Scientist: The target is a DUF7668 domain-containing protein from Alphaproteobacteria: MTEVPVLKDADASHPVPTIWRSSLTHLVEMVAGMLPSEEPGPFAMDDLIRWRSNISRYGASIGGVPDESWETSVVQWMDGYWDVLVDLFSADGQRTDLVMSVQIFESESGYEFKVDSIHVP

The starting design is an antibody Fv: VH: EVQLVESGAEVKKPGSSVKVSCMASGGTFSDHTFSWVRQAPGQGLEWMGGIYPLKNMKNYAQKFQGRVTITADASTSTVYMELSSLRSEDTAVYYCARHGGPDDEEPSYHALGVWGQGTTVTVSS VL: QSALTQPASLSGSPGQSITISCSGSSSDLGKTNPVSWYQQHPGKAPKLIIYDDSKRPSGVSDRLSGSKSGTTASLTISGLQAEDEADYYCSSLPGILYFVFGGGTKLTVL

Backbone model:
Amino acid sequence: MTEVPVLKDADASHPVPTIWRSSLTHLVEMVAGMLPSEEPGPFAMDDLIRWRSNISRYGASIGGVPDESWETSVVQWMDGYWDVLVDLFSADGQRTDLVMSVQIFESESGYEFKVDSIHVP
Amino acid sequence: EVQLVESGAEVKKPGSSVKVSCMASGGTFSDHTFSWVRQAPGQGLEWMGGIYPLKNMKNYAQKFQGRVTITADASTSTVYMELSSLRSEDTAVYYCARHGGPDDEEPSYHALGVWGQGTTVTVSS
Amino acid sequence: QSALTQPASLSGSPGQSITISCSGSSSDLGKTNPVSWYQQHPGKAPKLIIYDDSKRPSGVSDRLSGSKSGTTASLTISGLQAEDEADYYCSSLPGILYFVFGGGTKLTVL
Repeated sequence: MTEVPVLKDADASHPVPTIWRSSLTHLVEMVAGMLPSEEPGPFAMDDLIRWRSNISRYGASIGGVPDESWETSVVQWMDGYWDVLVDLFSADGQRTDLVMSVQIFESESGYEFKVDSIHVP
Repeated sequence: EVQLVESGAEVKKPGSSVKVSCMASGGTFSDHTFSWVRQAPGQGLEWMGGIYPLKNMKNYAQKFQGRVTITADASTSTVYMELSSLRSEDTAVYYCARHGGPDDEEPSYHALGVWGQGTTVTVSS
Repeated sequence: QSALTQPASLSGSPGQSITISCSGSSSDLGKTNPVSWYQQHPGKAPKLIIYDDSKRPSGVSDRLSGSKSGTTASLTISGLQAEDEADYYCSSLPGILYFVFGGGTKLTVL
């Protein structure tokens, strides 16, 4: 398994670092309603409701994050944090038009993840 | 109706740079992805790179990495492509394109639904 | 070399059906990579004619249809007409900010 490093390159996007992938997958699974016993987790319930409403209006059912998502998901350094676009797949494994936008910040204990939006880029 | 209007034709010397503009009108700008695609005389379409202005995220084809810079200005709804260290092989028509369908009611970013008219760049000594 | 392979040229007679193929690796043209097709007449910008493998934008004739099987996409033009004489490009989006084109097919209507 090839490790994808964390890079601070403001001039271009890069593949999502390997060390962030389990956390990002967990966030997608939470938004998708796959982890009901953990709700609301790190989110305000109003945010979860809003994001799920947006997914429903789009007409898709979001599932987990297959390995194919990491081949196409991207991150870019924004001089103080990273913007990540996670490519979202349907519950039946098909690529959707939706991405989950996540801001990632350095902290004393590692990284903090803040889901910003779910949208079509 | 969404339209993309590119800047005028350019004649350049080898070793110089060119910056082509692409102004969008008739639709939303920042939340759509844009691409630059070129076509040398008698040749096929070649993707150069793209930009997502809402997040200021960009990517470039490996062939152009280091020579191309794509930027966006939301206040003027304009995307730019700058190609440096020009050579005769860079003589081509340069197209900008907006991802999505031909209008805003087709929400698929997987295709290039709106195209500029093309900008001819000629590199000769 | 193009990431997606198309025949360089094809020809057909008026009224016939013709199929243009587009093939690639599973990473460039797999089950989850949506395919689009573009028609380009001489001196004009390309025009989107098929997206998401098989969908037509408004204003595109139902004589044009797209399909995908495995790592091969196909564009079929039925009832061939003189105005169908053009260059045709397939493309796919293997990533959010990454796009690939086929080498193009010159279609001649004889």

How does it sit?

Colleague: H: and L: mark the heavy and light chains, each numbered sequentially; target residues have no prefix. In CDR-H2, H:Tyr52 touches Leu85 and Pro121 and hydrogen-bonds to His119, H:Lys55 pairs with Asp116, and H:Met57 lies across Val74, Val75, Gln76 and Leu85. CDR-H3 meets Asp97, CDR-L1 meets Arg95, and CDR-L3 rests on the strands around Val74. These structures and all binding effects are a model's predictions, presumably reasonable but not measured.

Scientist: What does H:His32 to Met do in CDR-H1?

Colleague: Predicted binding is essentially unchanged, so the parent stays. Histidine only grazes Pro121, and methionine finds no lasting contact. A new hydrogen bond from L:Asn33 to Arg95 brings no evident benefit.

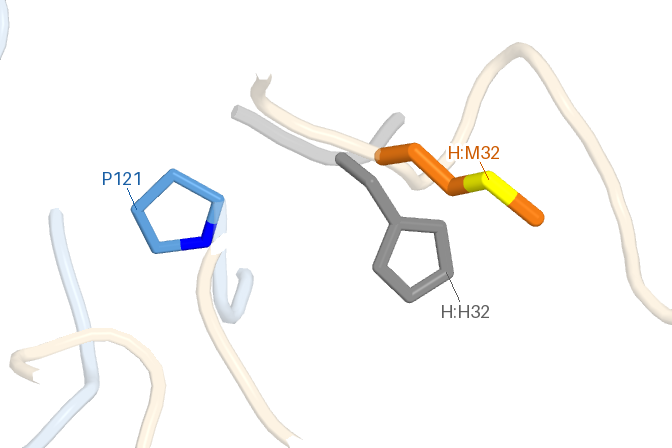
H:His32 to Met beside Pro121, with the old side chain gray, the new one orange and the target blue. These views use one predicted model apiece and draw its polar contacts as dashes; some don't hold up in repeat predictions, and the text doesn't count them.

Scientist: And H:Asn59 to Tyr, in CDR-H2?

Colleague: The modelled interaction gets much weaker, and the mutation is dropped. Asparagine just brushes Ser13, while the variant cannot be placed reliably. A bulky ring may disturb the neighbouring backbone pairing with Ser13.

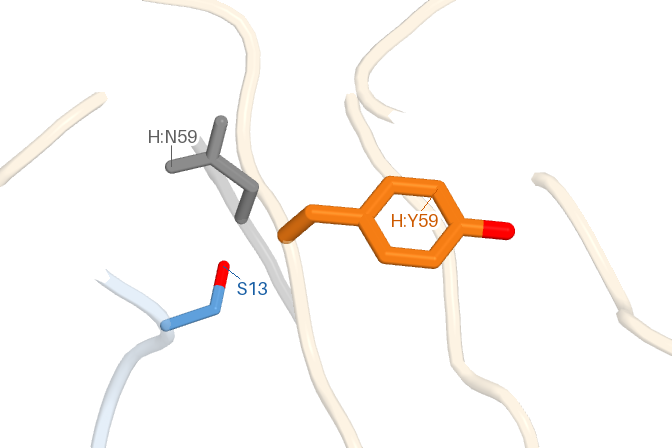
H:Asn59 to Tyr, with target Ser13.

Scientist: What about H:Tyr109 to Val with L:Thr32 to Asp?

Colleague: Predicted binding is sharply reduced, so neither is kept. In CDR-H3, H:Tyr109 hydrogen-bonds to Asp87 and lies against Asp97 and Pro121. In CDR-L1, L:Thr32 touches Phe89 and Arg95, with a backbone hydrogen bond to the latter. The variant has no dependable pose. Valine lacks tyrosine's reach and hydroxyl, and aspartate puts charge beside a hydrophobic ring, so either could be responsible.

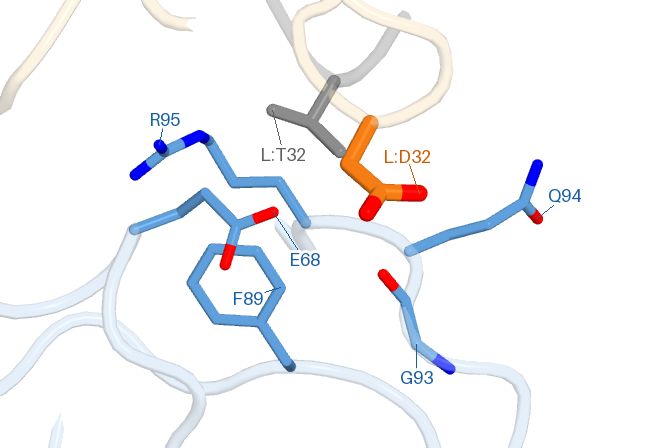
L:Thr32 to Asp, with target Glu68, Phe89 and Arg95.

Scientist: Suppose L:Thr32 to Asp comes with L:Gly95 to Met.

Colleague: The predicted effect is strongly negative, and the parent stands. The CDR-L3 glycine lightly touches Thr72; the variant's contacts are uncertain. Aspartate appearing in both losses makes it a suspect, perhaps through repulsion from nearby Glu68, but neither variant isolates it.

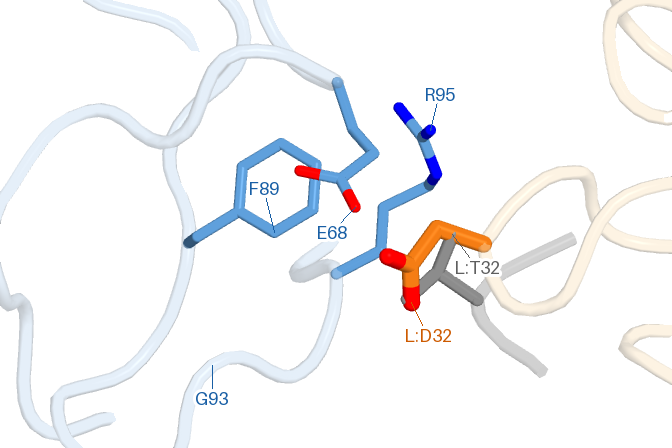
L:Thr32 to Asp among target Glu68, Phe89, Gly93 and Arg95.

Scientist: How do H:Asp31 to Ser and L:Ile96 to Leu fare?

Colleague: Predicted binding is greatly reduced, and both are discarded. H:Asp31 in CDR-H1 skims Val120 and Pro121, whereas L:Ile96 in CDR-L3 nestles against Val74, Leu85, Asp87 and Val99. Leucine's different branching might fit that patch poorly, but with two mutations and no trustworthy pose, the cause stays open.

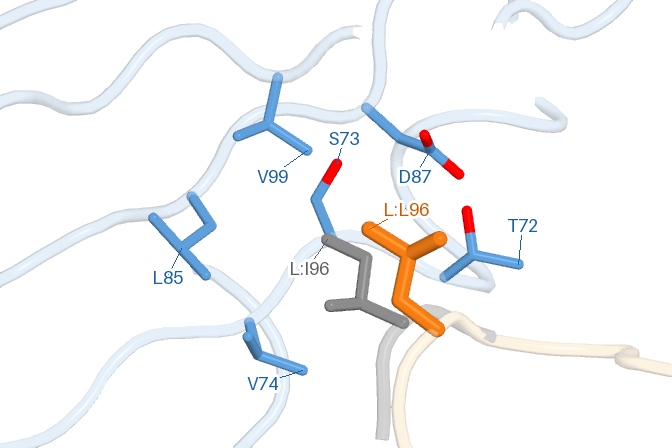
L:Ile96 to Leu overlaid on the parent's pose, with target Val74, Leu85, Asp87 and Val99.

Scientist: And H:Lys58 to Leu with L:Leu97 to Tyr?

Colleague: The modelled interaction becomes far weaker, so the parent remains. H:Lys58 in CDR-H2 lies against Asp11 and makes backbone hydrogen bonds with Ser13 and Gln76. L:Leu97 in CDR-L3 only just reaches Ser13. The variant's placement is unresolved; losing a positive charge near Asp11 or crowding Ser13 could explain the result.

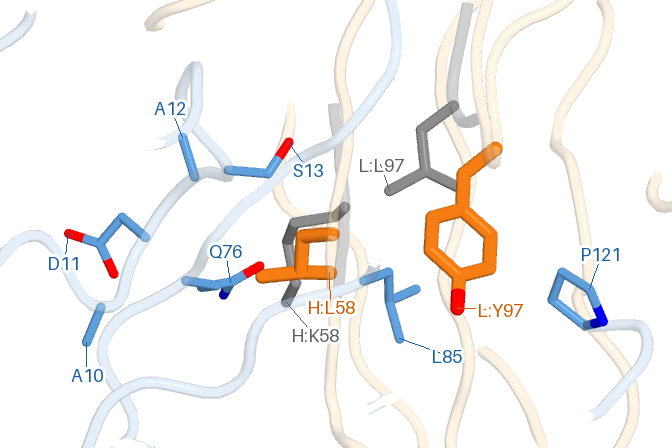
H:Lys58 to Leu and L:Leu97 to Tyr, with target Asp11, Ser13 and Gln76.

Scientist: What happens with H:His110 to Phe in CDR-H3?

Colleague: The predicted effect is about neutral, and histidine stays. Phenylalanine gives up a hydrogen bond to Asp97 but spreads over Arg95, Thr96 and Asp97, while L:Asn33 gains a hydrogen bond to Arg95. These changes may offset each other.

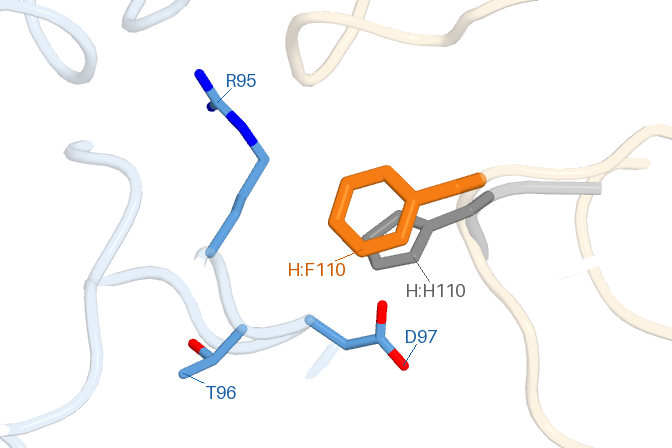
H:His110 to Phe, with target Arg95, Thr96 and Asp97.

Scientist: What about H:Asn56 to Asp plus L:Pro34 to Ala?

Colleague: Predicted binding is much reduced, and neither carries forward. H:Asn56 in CDR-H2 has a backbone hydrogen bond to Gln76, and L:Pro34 in CDR-L1 grazes Arg95. No reliable arrangement emerges for the variant. Aspartate could keep a backbone bond, so the contacts give no clear explanation; added charge or a looser loop might matter.

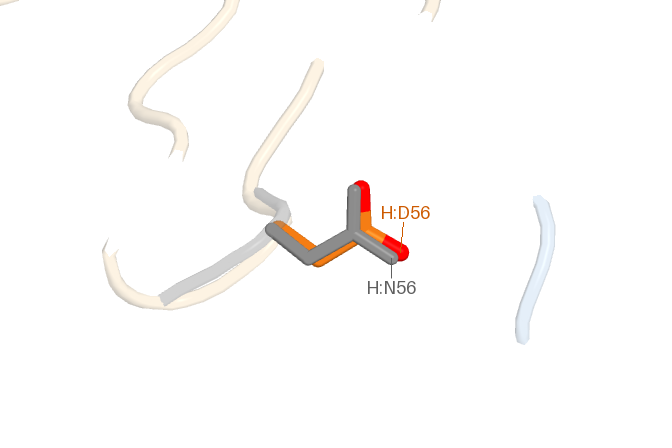
H:Asn56 to Asp overlaid on the parent's pose, with no target residue near enough to draw.

Scientist: And H:His32 to Tyr?

Colleague: The modelled interaction is about as strong as before, so the parent is retained. Like methionine, tyrosine loses the faint touch on Pro121, suggesting this position contributes little. H:Ser108 gains a hydrogen bond to Asp97 without apparent advantage.

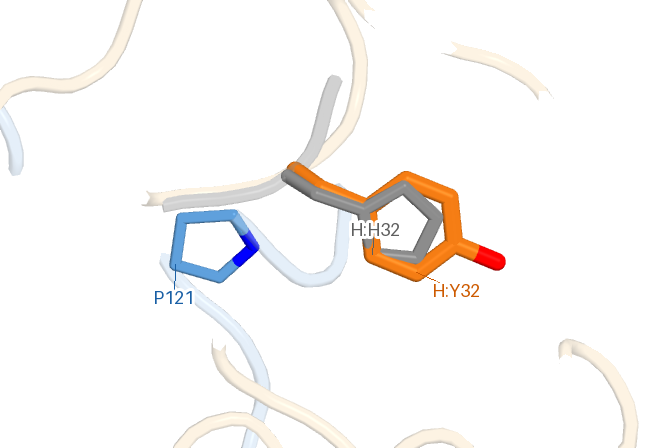
H:His32 to Tyr, with target Pro121.

Scientist: What does L:Gly95 to Arg do?

Colleague: Predicted binding is greatly improved, and this becomes the parent. Where glycine hardly reaches Thr72, arginine lies against both Thr72 and Val74. Elsewhere, H:Tyr52 gains packing against His119, H:Lys55 a salt bridge to Asp83, and L:Leu93 a backbone hydrogen bond to the target's Arg95. The new arginine forms no salt bridge, so its long side chain probably helps by covering unused surface. Evidently there is room here, which adds to the suspicion of L:Asp32 in the earlier pairing with methionine.

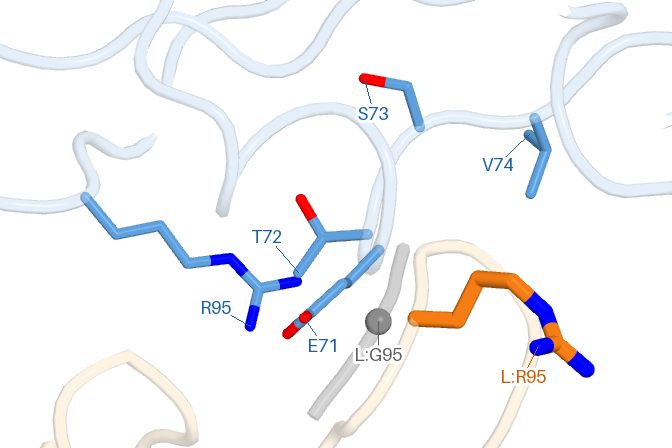
L:Gly95 to Arg, with target Glu71, Thr72, Ser73 and Val74.

Scientist: How about H:Ser108 to Arg in CDR-H3?

Colleague: Predicted binding is practically unchanged, and serine stays. Arginine turns a glancing contact with Asp97 into packing and a salt bridge, while H:Lys58 loses its contact with Asp11. The cost of desolvating and ordering the arginine may cancel the charge attraction.

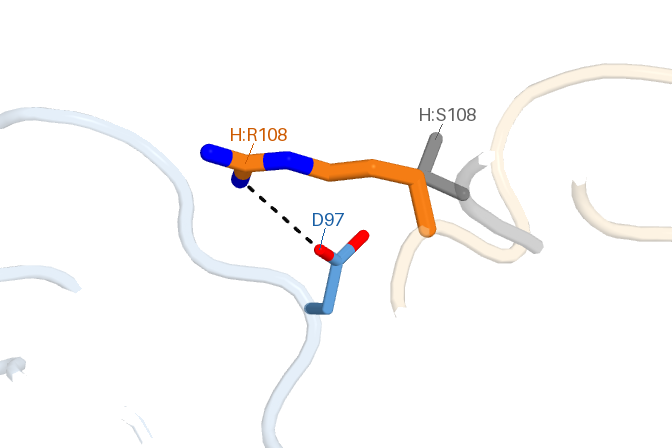
H:Ser108 to Arg, with target Asp97.

Scientist: What does H:His110 to Phe do in this parent?

Colleague: The predicted effect is again roughly neutral, so it is not adopted. Here histidine simply rests against Asp97. Phenylalanine also covers Arg95 and Thr96, but L:Pro34 loses its packing against Arg95. Either ring seems acceptable.

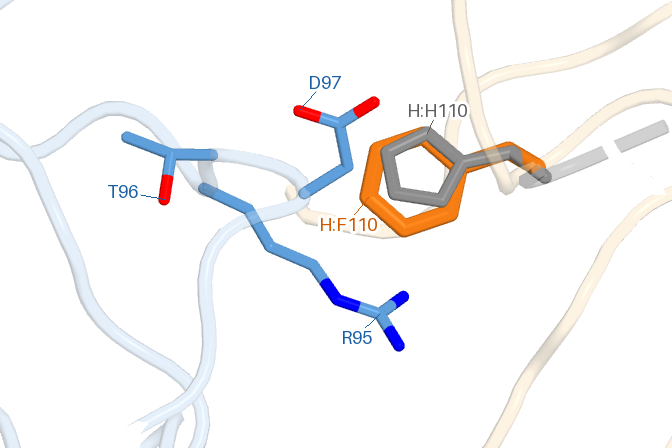
H:His110 to Phe beside target Arg95, Thr96 and Asp97.

Scientist: And H:Gly101 to Pro together with H:Ser108 to Thr?

Colleague: The modelled interaction gets stronger, and both CDR-H3 mutations join the parent. Threonine hydrogen-bonds to Asp97, which serine only brushes. Neither residue at H:101 has a steady target contact, though proline may stiffen the loop. H:Thr33 now touches Pro121 and H:Tyr109 reaches Val99, while H:Met57 trades Val74 and Val75 for Asp83 and H:Tyr52 loses its packing against His119. Earlier bonds from H:108 to Asp97 bring no gain, so loop shape may matter, but the credit cannot be divided.

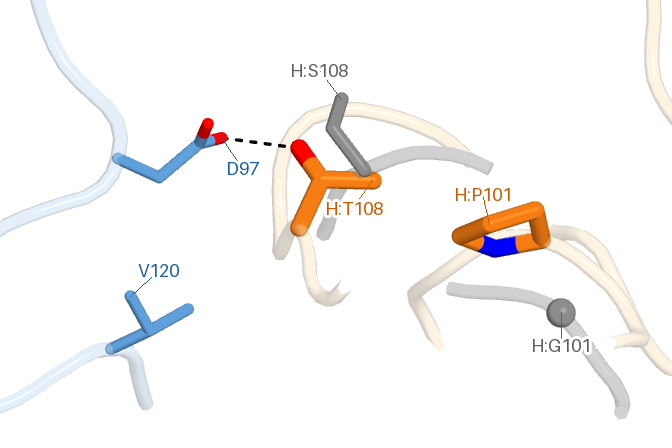
H:Ser108 to Thr and H:Gly101 to Pro, with target Asp97 and Val120.

Scientist: What about H:Phe34 to Tyr with L:Leu93 to Phe?

Colleague: The predicted effect is positive, making this the parent. In CDR-L3, phenylalanine keeps the backbone hydrogen bond to the target's Arg95 and adds packing against it, a pairing that suits aromatic rings. Neither residue at H:34, in CDR-H1, holds a target contact. H:Met57 returns from Asp83 to Val74 and Val75, and H:Pro107 meets Tyr58, while H:Thr33 leaves Pro121 and H:Tyr109 loses its hydrogen bond to Asp87. Phenylalanine offers the more direct explanation, but tyrosine could contribute indirectly.

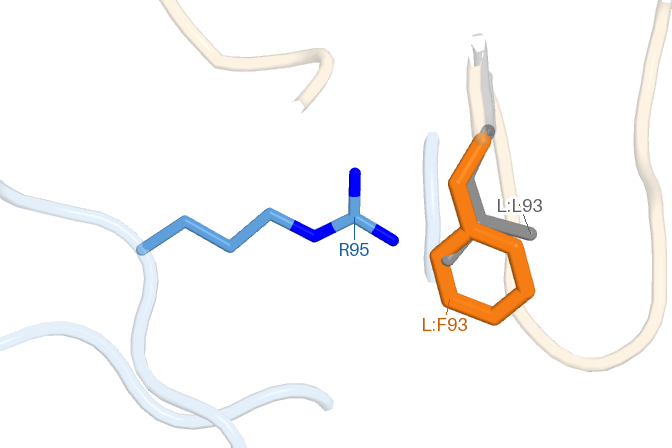
L:Leu93 to Phe, with target Arg95.

Scientist: How does L:Ile96 to Val fare?

Colleague: Predicted binding stays about level, and isoleucine remains. Valine keeps the parent's backbone pairing with Thr72 and contact with Val74, but no longer reaches Leu85 or Asp87. Those contacts seem dispensable here, perhaps provided the side chain stays beta-branched.

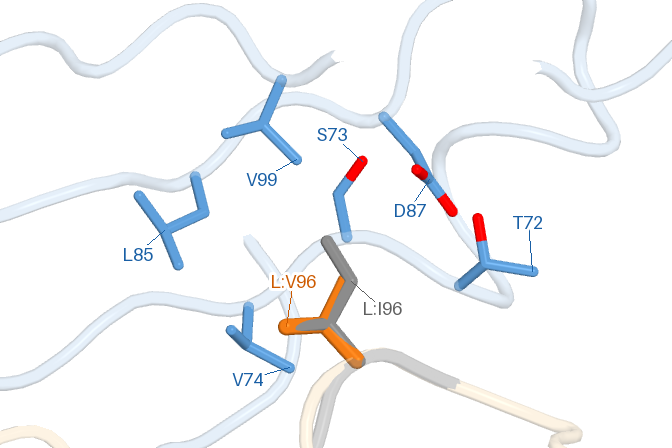
L:Ile96 to Val, with target Thr72, Val74, Leu85 and Asp87.

Scientist: And H:Pro107 to Lys in CDR-H3?

Colleague: The modelled interaction hardly changes, so proline is kept. Both residues lean on Tyr58. Lysine's hydrocarbon stem probably substitutes for the proline ring, and its charge gains no partner.

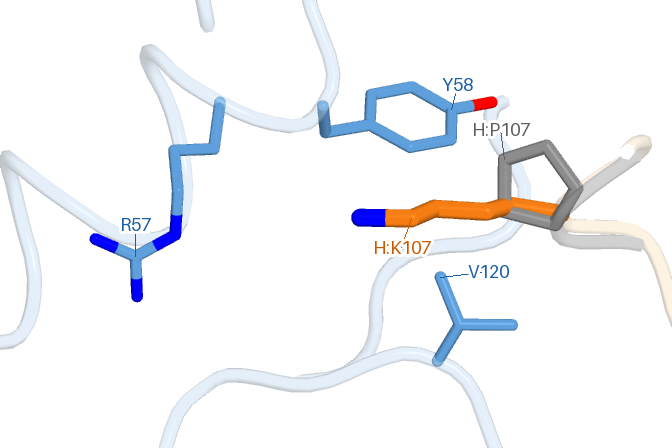
H:Pro107 to Lys, with target Arg57, Tyr58 and Val120.

Scientist: What happens with H:Tyr52 to Leu and L:Pro34 to His?

Colleague: Predicted binding is reduced, and both are set aside. Leucine keeps Pro121 but loses Leu85 and the hydrogen bond to His119. Histidine, like proline, merely grazes Arg95. H:His110 shifts from Asp97 to Arg95 and framework residue H:Tyr60 leaves Ala12, although H:Tyr109 gains a backbone hydrogen bond to Asp97. Losing tyrosine's ring and hydroxyl is the likelier cause, though it is not isolated.

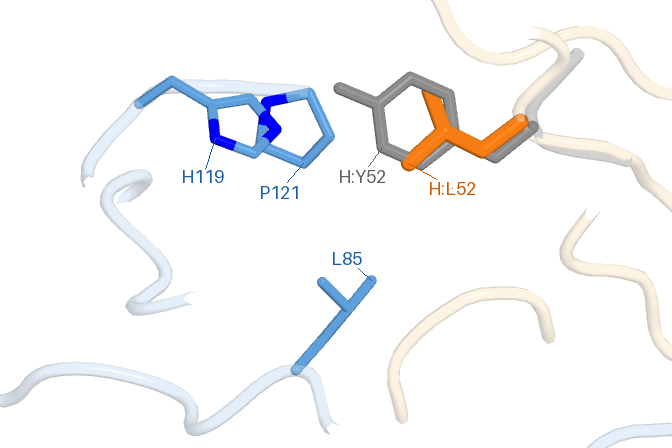
H:Tyr52 to Leu, with target Leu85, His119 and Pro121.

Scientist: Which design comes out best overall?

Colleague: The one carrying L:Gly95 to Arg, H:Gly101 to Pro, H:Ser108 to Thr, H:Phe34 to Tyr and L:Leu93 to Phe. Its interface is confidently modelled, and its predicted binding is greatly improved over the start. Its sequence is: VH: EVQLVESGAEVKKPGSSVKVSCMASGGTFSDHTYSWVRQAPGQGLEWMGGIYPLKNMKNYAQKFQGRVTITADASTSTVYMELSSLRSEDTAVYYCARHGPPDDEEPTYHALGVWGQGTTVTVSS VL: QSALTQPASLSGSPGQSITISCSGSSSDLGKTNPVSWYQQHPGKAPKLIIYDDSKRPSGVSDRLSGSKSGTTASLTISGLQAEDEADYYCSSFPRILYFVFGGGTKLTVL

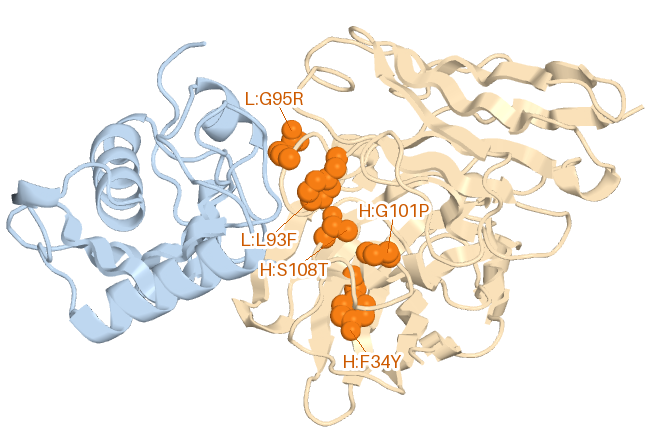
The whole final complex, with the target pale blue, the binder pale orange and the mutated side chains as orange spheres.

Scientist: So what does this target want from a binder?

Colleague: The predictions favor covering the surface around Thr72, Val74 and Leu85, with arginine at L:95, the clearest single gain, a beta-branched hydrophobic residue at L:96, and H:Met57 alongside. CDR-H2 also supplies a hydrogen-bonding aromatic at H:52, a positive charge at H:55 for Asp116, and backbone bonds from H:56 and H:58 to Gln76 and Ser13.

Around the target's Arg95 and Asp97, they favor small, neutral L:Thr32, rings at L:93, H:109 and H:110, and threonine at H:108. Support for H:Thr108 comes only together with H:Pro101, and for L:Phe93 only with H:Tyr34. Extra contacts around Asp97 do not automatically improve predicted binding.

They argue against tyrosine at H:59 and, less certainly, aspartate at L:32. Paired mutations also suggest caution about shrinking H:Tyr52 or H:Tyr109, or placing aspartate at H:56 or leucine at H:58 or L:96.